The starting design was a 64-residue minibinder that laid two helices across the response regulatory domain of a protein from Alphaproteobacteria. All structures and outcomes here were computed, and none was measured.

Target sequence: MTERRRSRPPLILVVDDEAPLRMLAADIFEDAGYEVIAAASGPEALVLLNTRSDVRAVVTDVQMPGDPDGLGLARAFRERCPDCAIVVVSGRALPSAQELAADAAFMAKPYDTREIVATVDRLLAPTA

Starting binder: MDEEREATEKQLEPFLLYLKENLTNKKKRERFRATLEEIEKNAGEYSPEFQEKVKAAMKALDEA

Predicted starting complex, target first:
Amino acid sequence: MTERRRSRPPLILVVDDEAPLRMLAADIFEDAGYEVIAAASGPEALVLLNTRSDVRAVVTDVQMPGDPDGLGLARAFRERCPDCAIVVVSGRALPSAQELAADAAFMAKPYDTREIVATVDRLLAPTA
Amino acid sequence: MDEEREATEKQLEPFLLYLKENLTNKKKRERFRATLEEIEKNAGEYSPEFQEKVKAAMKALDEA
Repeated sequence: MTERRRSRPPLILVVDDEAPLRMLAADIFEDAGYEVIAAASGPEALVLLNTRSDVRAVVTDVQMPGDPDGLGLARAFRERCPDCAIVVVSGRALPSAQELAADAAFMAKPYDTREIVATVDRLLAPTA
Repeated sequence: MDEEREATEKQLEPFLLYLKENLTNKKKRERFRATLEEIEKNAGEYSPEFQEKVKAAMKALDEA
């Protein structure tokens, strides 16, 4: 059976200042078929977003040293990509709806690895 | 252990399960080792029980 040629997989930016968590998230999304780039901070993530216009999703921790934090990063990304996927992850209480970027998903730590992939899948899927 | 370190340890537990499901994947073994080595750099910040799980995972990786 001839397999159909596919478009390039969507690019995800993973942002977490804890190296093992960042590495884990990258592995999970790569296994799910995504291309992944990673940053250890909000400022580093902004640099990557400025150099890579093909980022389709950001998965970011909220609490990170530096400015922006994860909520600020999410808002900046939404401004440049209105229809991209945003997932915000935190070990702390949920931010208010006003703090969260438009149409972003929030997941508390510890998150299920399959659930976070499914969330990104849904956010990138066309609206039915 | 403060709340942030506890949350990191708890999030790493699914990673260890993920590693167990992928032990024989040659392509992933080098990445898994690198991740486990990062955890070991700060091993003293985790519970003794978790430290033993990391050691067991590293040994299992070596044997796969």

The binder's first helix ran over the target's L21, L24, P110 and Y111, with binder Q11 hydrogen bonding to the Y111 backbone. Its second helix covered the target's A19, P20 and M23 and formed salt bridges with the acidic D27, E30 and D31. Each variant was compared with the parent, meaning the best design up to that point.

The first variant was F15->W/F32->K/I39->A. F15 had rested on the target's L24 and I39 on P20, while F32 grazed D27. It came out far behind in the prediction, with no reliable placement on the target. Changing three hydrophobic side chains at once may have disrupted both the interface and the binder's own packing.

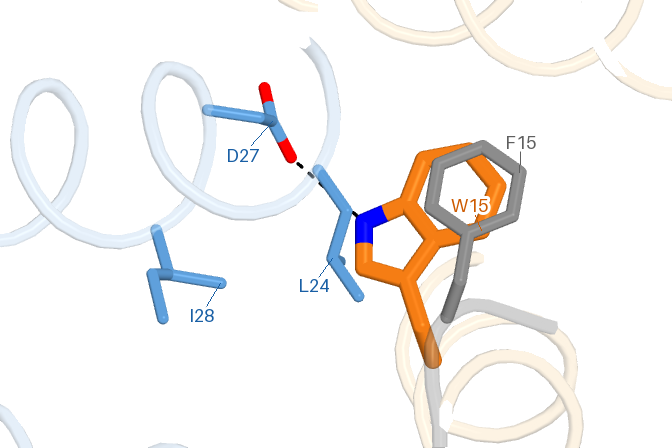
F15->W near target L24, D27 and I28, with the old side chain gray, the new one orange and target residues blue. Here and below, any dashes link polar atoms that lie close in one sampled model; the text counts only contacts that most of the models share.

T35->I replaced a threonine lying against the target's P20 and M23. This was a better predicted binder and became the parent. Isoleucine kept both contacts and also reached target L24, probably suiting this greasy patch better than a side chain with a hydroxyl.

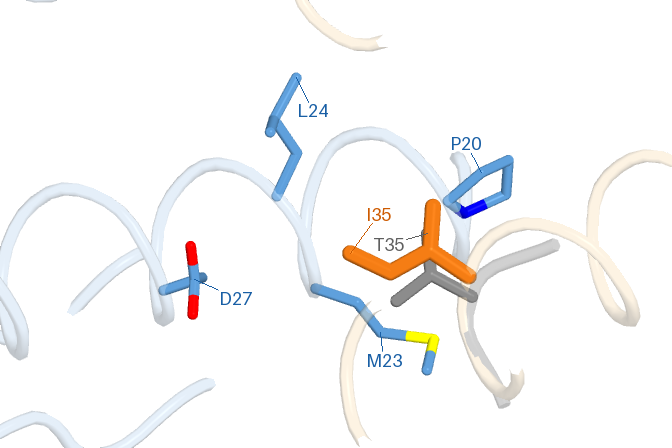
T35->I beside target P20, M23, L24 and D27.

L12->I altered a leucine touching the target's P20 and L21. The prediction came out about level, and the parent stayed. Isoleucine traded P20 for L24, apparently an even exchange.

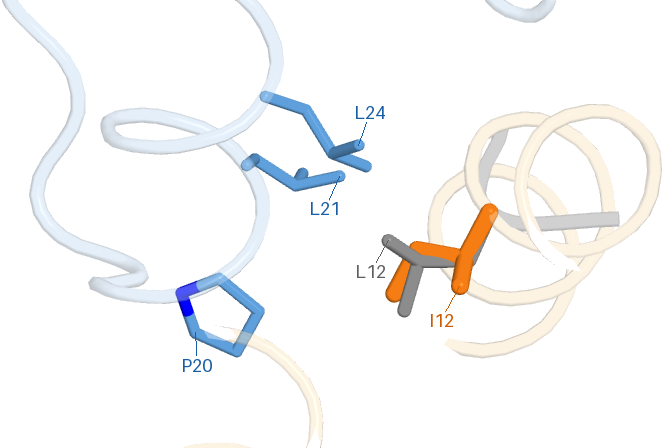
L12->I with target P20, L21 and L24.

Next came P14->I/Y18->R/R31->K. P14 had no lasting target contact, Y18 now only brushed the target's D27 and D31, and R31 paired with D27 and E30. The variant came out ahead in the prediction, and all three replacements were kept. Binder R18 formed salt bridges with target D27 and D31 and leaned on I28, K31 preserved the old pairings, and I14 skimmed P110, Y111 and T113. Added positive charge and the removal of a helical proline could both have helped, but neither was tested alone.

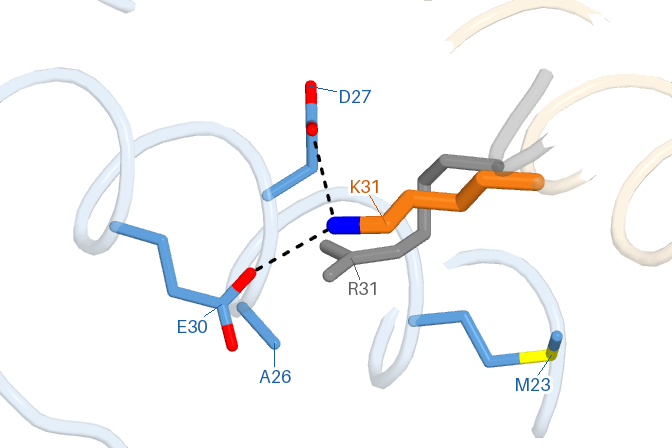
R31->K facing target M23, D27 and E30.

In A7->Y/Q11->Y/E38->A, A7 had touched the target's K109, Q11 had contacted L21 and P110 while bonding to the Y111 backbone, and E38 had covered A19, P20 and M23. The result was a much poorer predicted binder. Y7 added P110 and Y11 made its own hydrogen bond to Y111, but the backbone bond was gone and A38 reached only P20. Those losses may have outweighed the aromatic contacts.

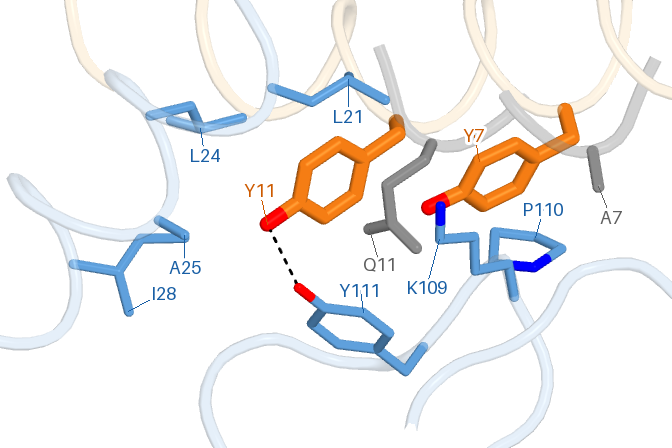
Q11->Y and A7->Y around target L21, L24, K109, P110 and Y111.

E3->R/F15->Y/F32->L changed the phenylalanine on the target's L24 and two residues lightly touching G91 and D27. It fell behind in the prediction. Y15 gained a hydrogen bond to target D27, but R3 and L32 made no stable target contact, and binder R18 slipped off I28. Looser packing nearby may have offset the new bond.

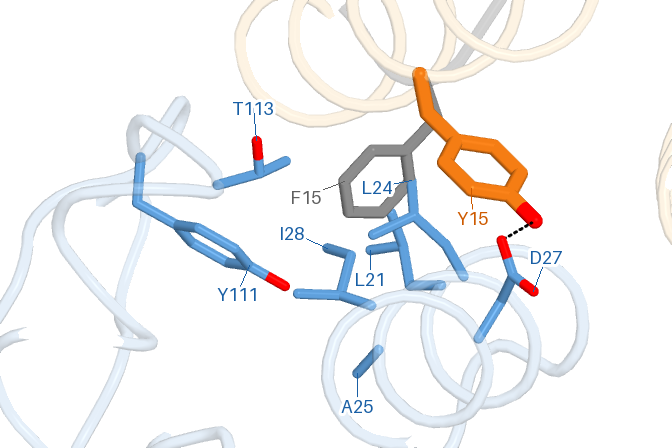
F15->Y among target L24, D27, I28 and Y111.

Q11->I/I35->Y/I39->V replaced the glutamine bonded to the target's Y111 and the two isoleucines over P20. Predicted binding was far poorer. Y35 and V39 kept the same partners, but I11 could not make the side-chain hydrogen bond, and binder K31 lost its salt bridge with target D27. Either loss could have contributed.

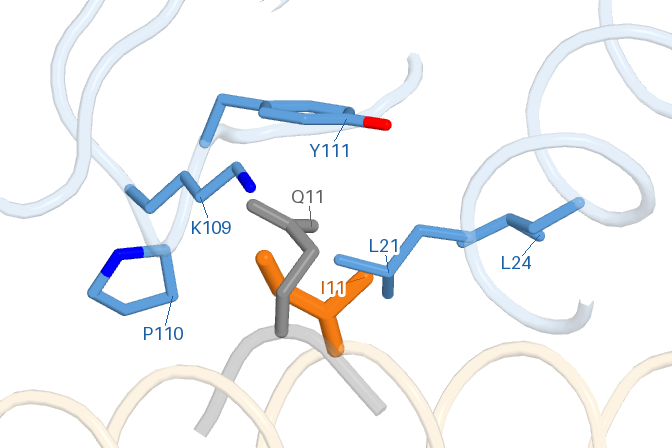
Q11->I against target L21, K109, P110 and Y111.

With E3->Q/Q11->F/E38->W, the residues replaced had grazed the target's G91, bonded to Y111 and covered A19, P20 and M23, respectively. This variant finished far behind in the prediction. Q3 had no persistent partner, W38 lost M23, and F11 added L24 but gave up the hydrogen bond. Extra hydrophobic surface seemed a poor substitute for the original fit.

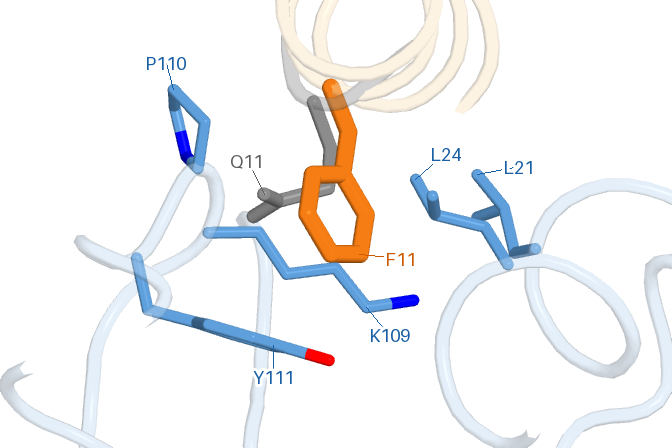
Q11->F near target L21, L24, P110 and Y111.

R5->A/K28->L/E38->D took an arginine with no regular target contact, a lysine paired with the target's D27 and D31, and the glutamate over A19, P20 and M23. It was a much poorer predicted binder. L28 could form no salt bridges, and the shorter D38 hardly reached A19 and P20, suggesting that charge mattered at one site and length at the other.

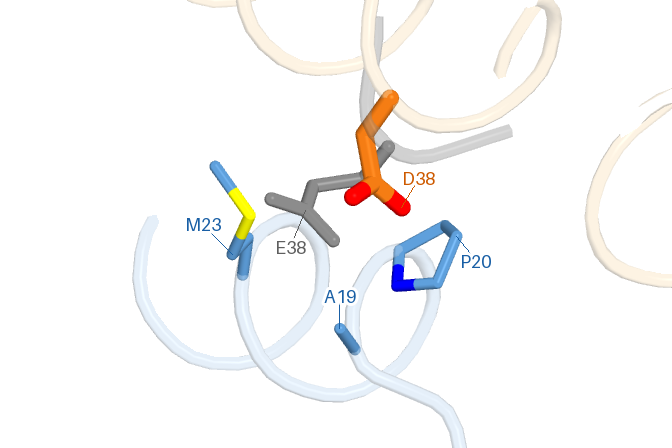
E38->D beside target A19, P20 and M23.

I39->L changed only an isoleucine resting on the target's P20. The prediction put it behind the parent. Leucine still touched P20, but binder E38 lost target M23, so the different branching may have nudged the helix.

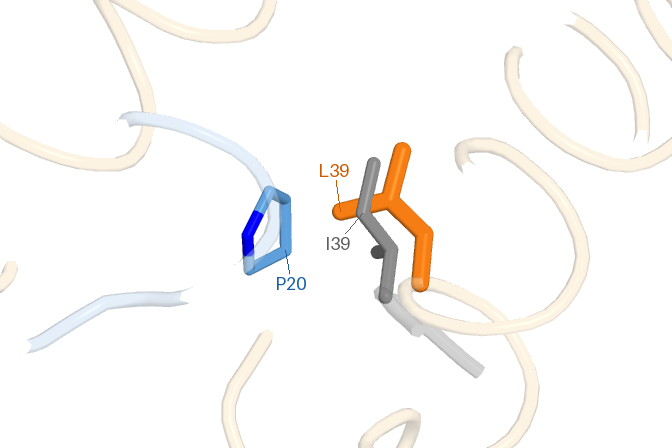
I39->L next to target P20.

In T8->V/T24->A/N25->R, T8 had sat against the target's L21, while the two loop residues had no consistent target contact. This one came out ahead in the prediction and became the parent. V8 touched target E18 as well as L21, R25 brushed D31, and A24 stayed clear of the target. A more hydrophobic position 8 and extra charge near the acidic patch are both plausible, unseparated explanations.

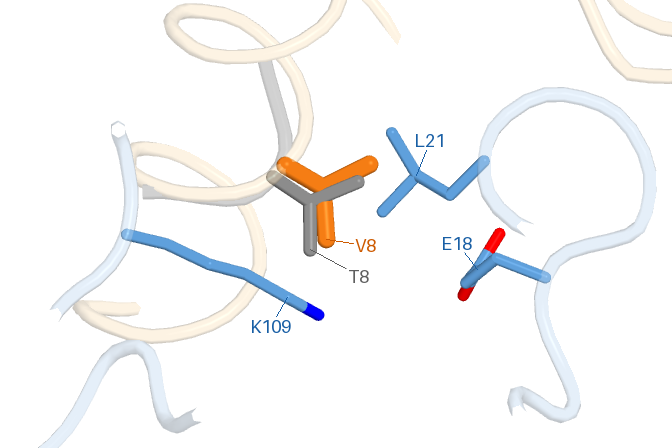
T8->V with target E18, L21 and K109.

L12->M/A34->G/I39->L involved L12 on the target's P20 and L21, A34 just reaching M23, and I39 on P20. Predicted binding dropped sharply. M12 and L39 kept their partners, but G34 lost its contact and binder V8 left target E18. Glycine may have weakened the helix, adding to the cost already seen for L39.

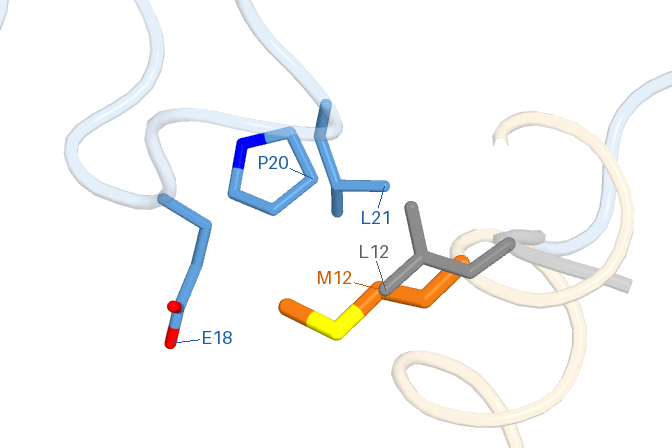
L12->M near target E18, P20 and L21.

R5->K/K10->W/K28->E changed R5, which in this parent paired with the target's E18, along with K10 on P110 and K28 on D27 and D31. The variant landed far behind in the prediction. K5 and W10 preserved their contacts, whereas E28 put a negative charge beside two aspartates. That repulsion is the likeliest cause, and a new salt bridge from binder R25 to target D31 did not make up the deficit.

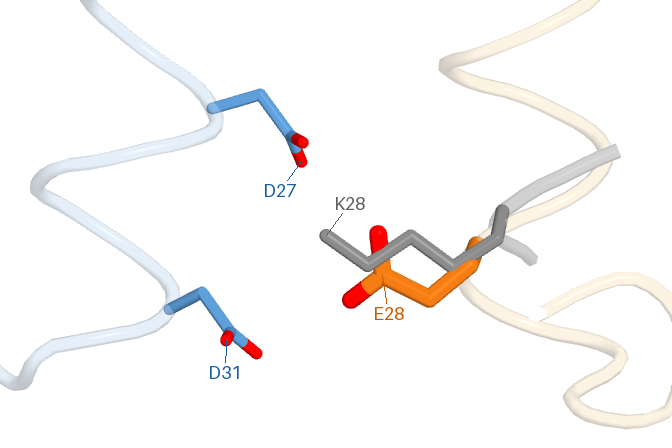
K28->E facing target D27 and D31.

For A7->P/Q11->D/R25->Q, A7 had touched the target's G91 and K109, Q11 had held the Y111 backbone, and R25 had skimmed D31. This was a poorer predicted binder. D11 formed a salt bridge with target K109 but lost Y111, while P7 and Q25 lost their contacts. Proline may also have distorted the first helix.

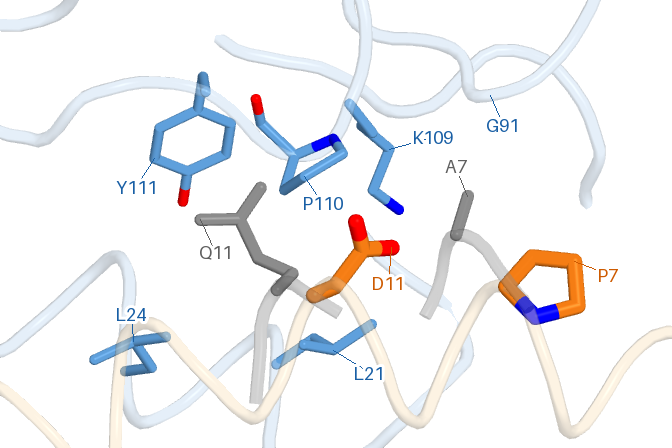
Q11->D and A7->P around target L21, G91, K109 and Y111.

F32->L, alone this time, replaced a ring that made only glancing contact with the target's D27. It came out far behind in the prediction. L32 had no stable target contact, binder F15 shifted toward target I28, Y111 and T113, and binder R18 lost I28 and both salt bridges. F32 probably supported the interface by holding its neighbors in position.

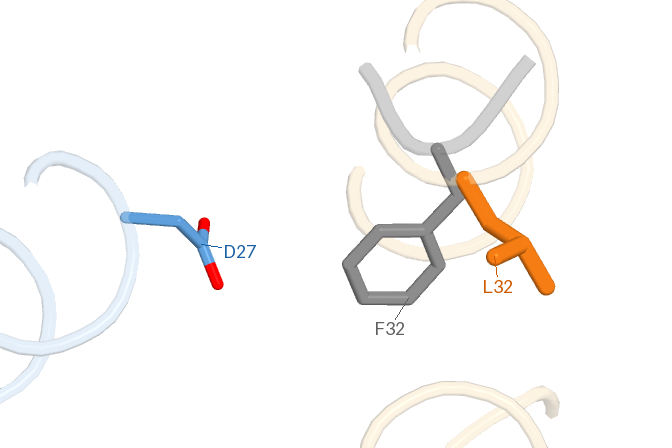
F32->L near target D27.

L12->M/I39->L/N42->R combined two residues touching the target's P20 with a loop asparagine that had no fixed partner. The outcome was a much poorer predicted binder. M12 and L39 kept their contacts, and R42 even gained a salt bridge with target E18. The contacts do not explain so large a drop.

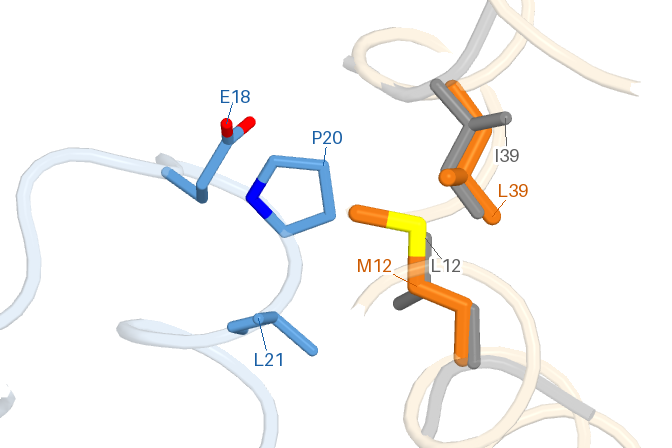
L12->M and I39->L with target E18, P20 and L21.

In L12->M/F15->M/N22->R, L12 had lain on the target's P20 and L21, F15 on L24, and N22 had no steady partner. The prediction placed it far behind. M12 added target E18, M15 added A25 and I28, and R22 stayed unengaged. Binder R18, however, lost both salt bridges and moved near the target's positively charged R114, suggesting that the methionines settled into a less favorable arrangement.

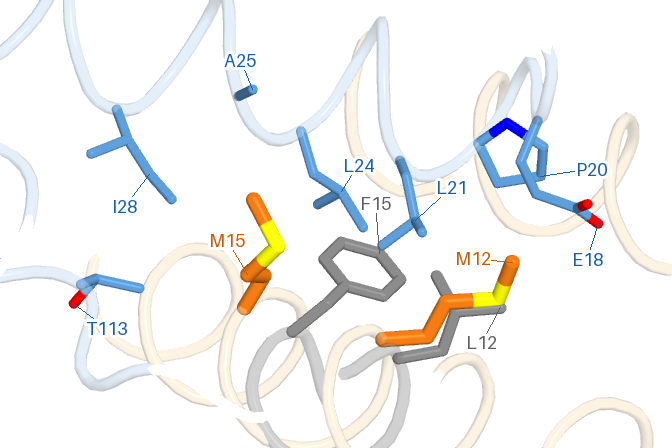
F15->M and L12->M among target P20, L21, L24 and I28.

The best design carried T8->V/P14->I/Y18->R/T24->A/N25->R/R31->K/T35->I. It was a far better predicted binder than the start, with a confidently modelled interface.

Final binder: MDEEREAVEKQLEIFLLRLKENLARKKKREKFRAILEEIEKNAGEYSPEFQEKVKAAMKALDEA

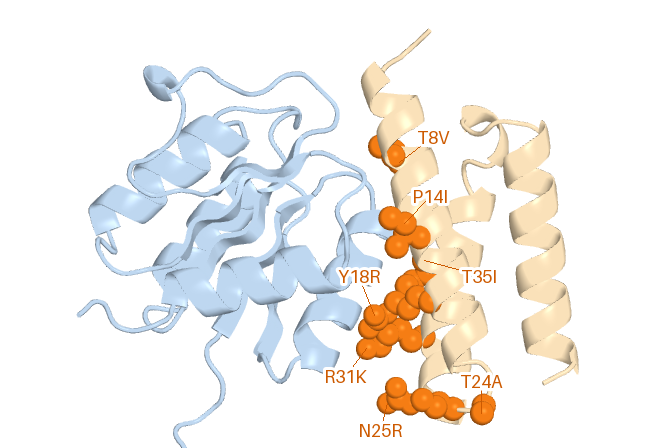
The final complex, with the target pale blue, the binder pale orange and side chains that differ from the start as orange spheres.

The predictions favor a closely fitted hydrophobic center over the target's P20, L21, M23 and L24, supplied by binder V8, L12 (or isoleucine), F15, I35 and I39, with F32 as likely support. They also favor positive side chains at binder positions 18, 28 and 31 facing the target's D27, E30 and D31, glutamine at 11 for the Y111 backbone, and glutamate at 38 reaching across A19, P20 and M23.

The clearest replacements to avoid are leucine at binder positions 32 and 39, each unfavorable alone in the prediction. Removing the positive charge at 28, replacing Q11, F15 or E38, using methionine at 12, and introducing helical glycine or proline also accompanied poorer predicted binding, though always alongside other replacements.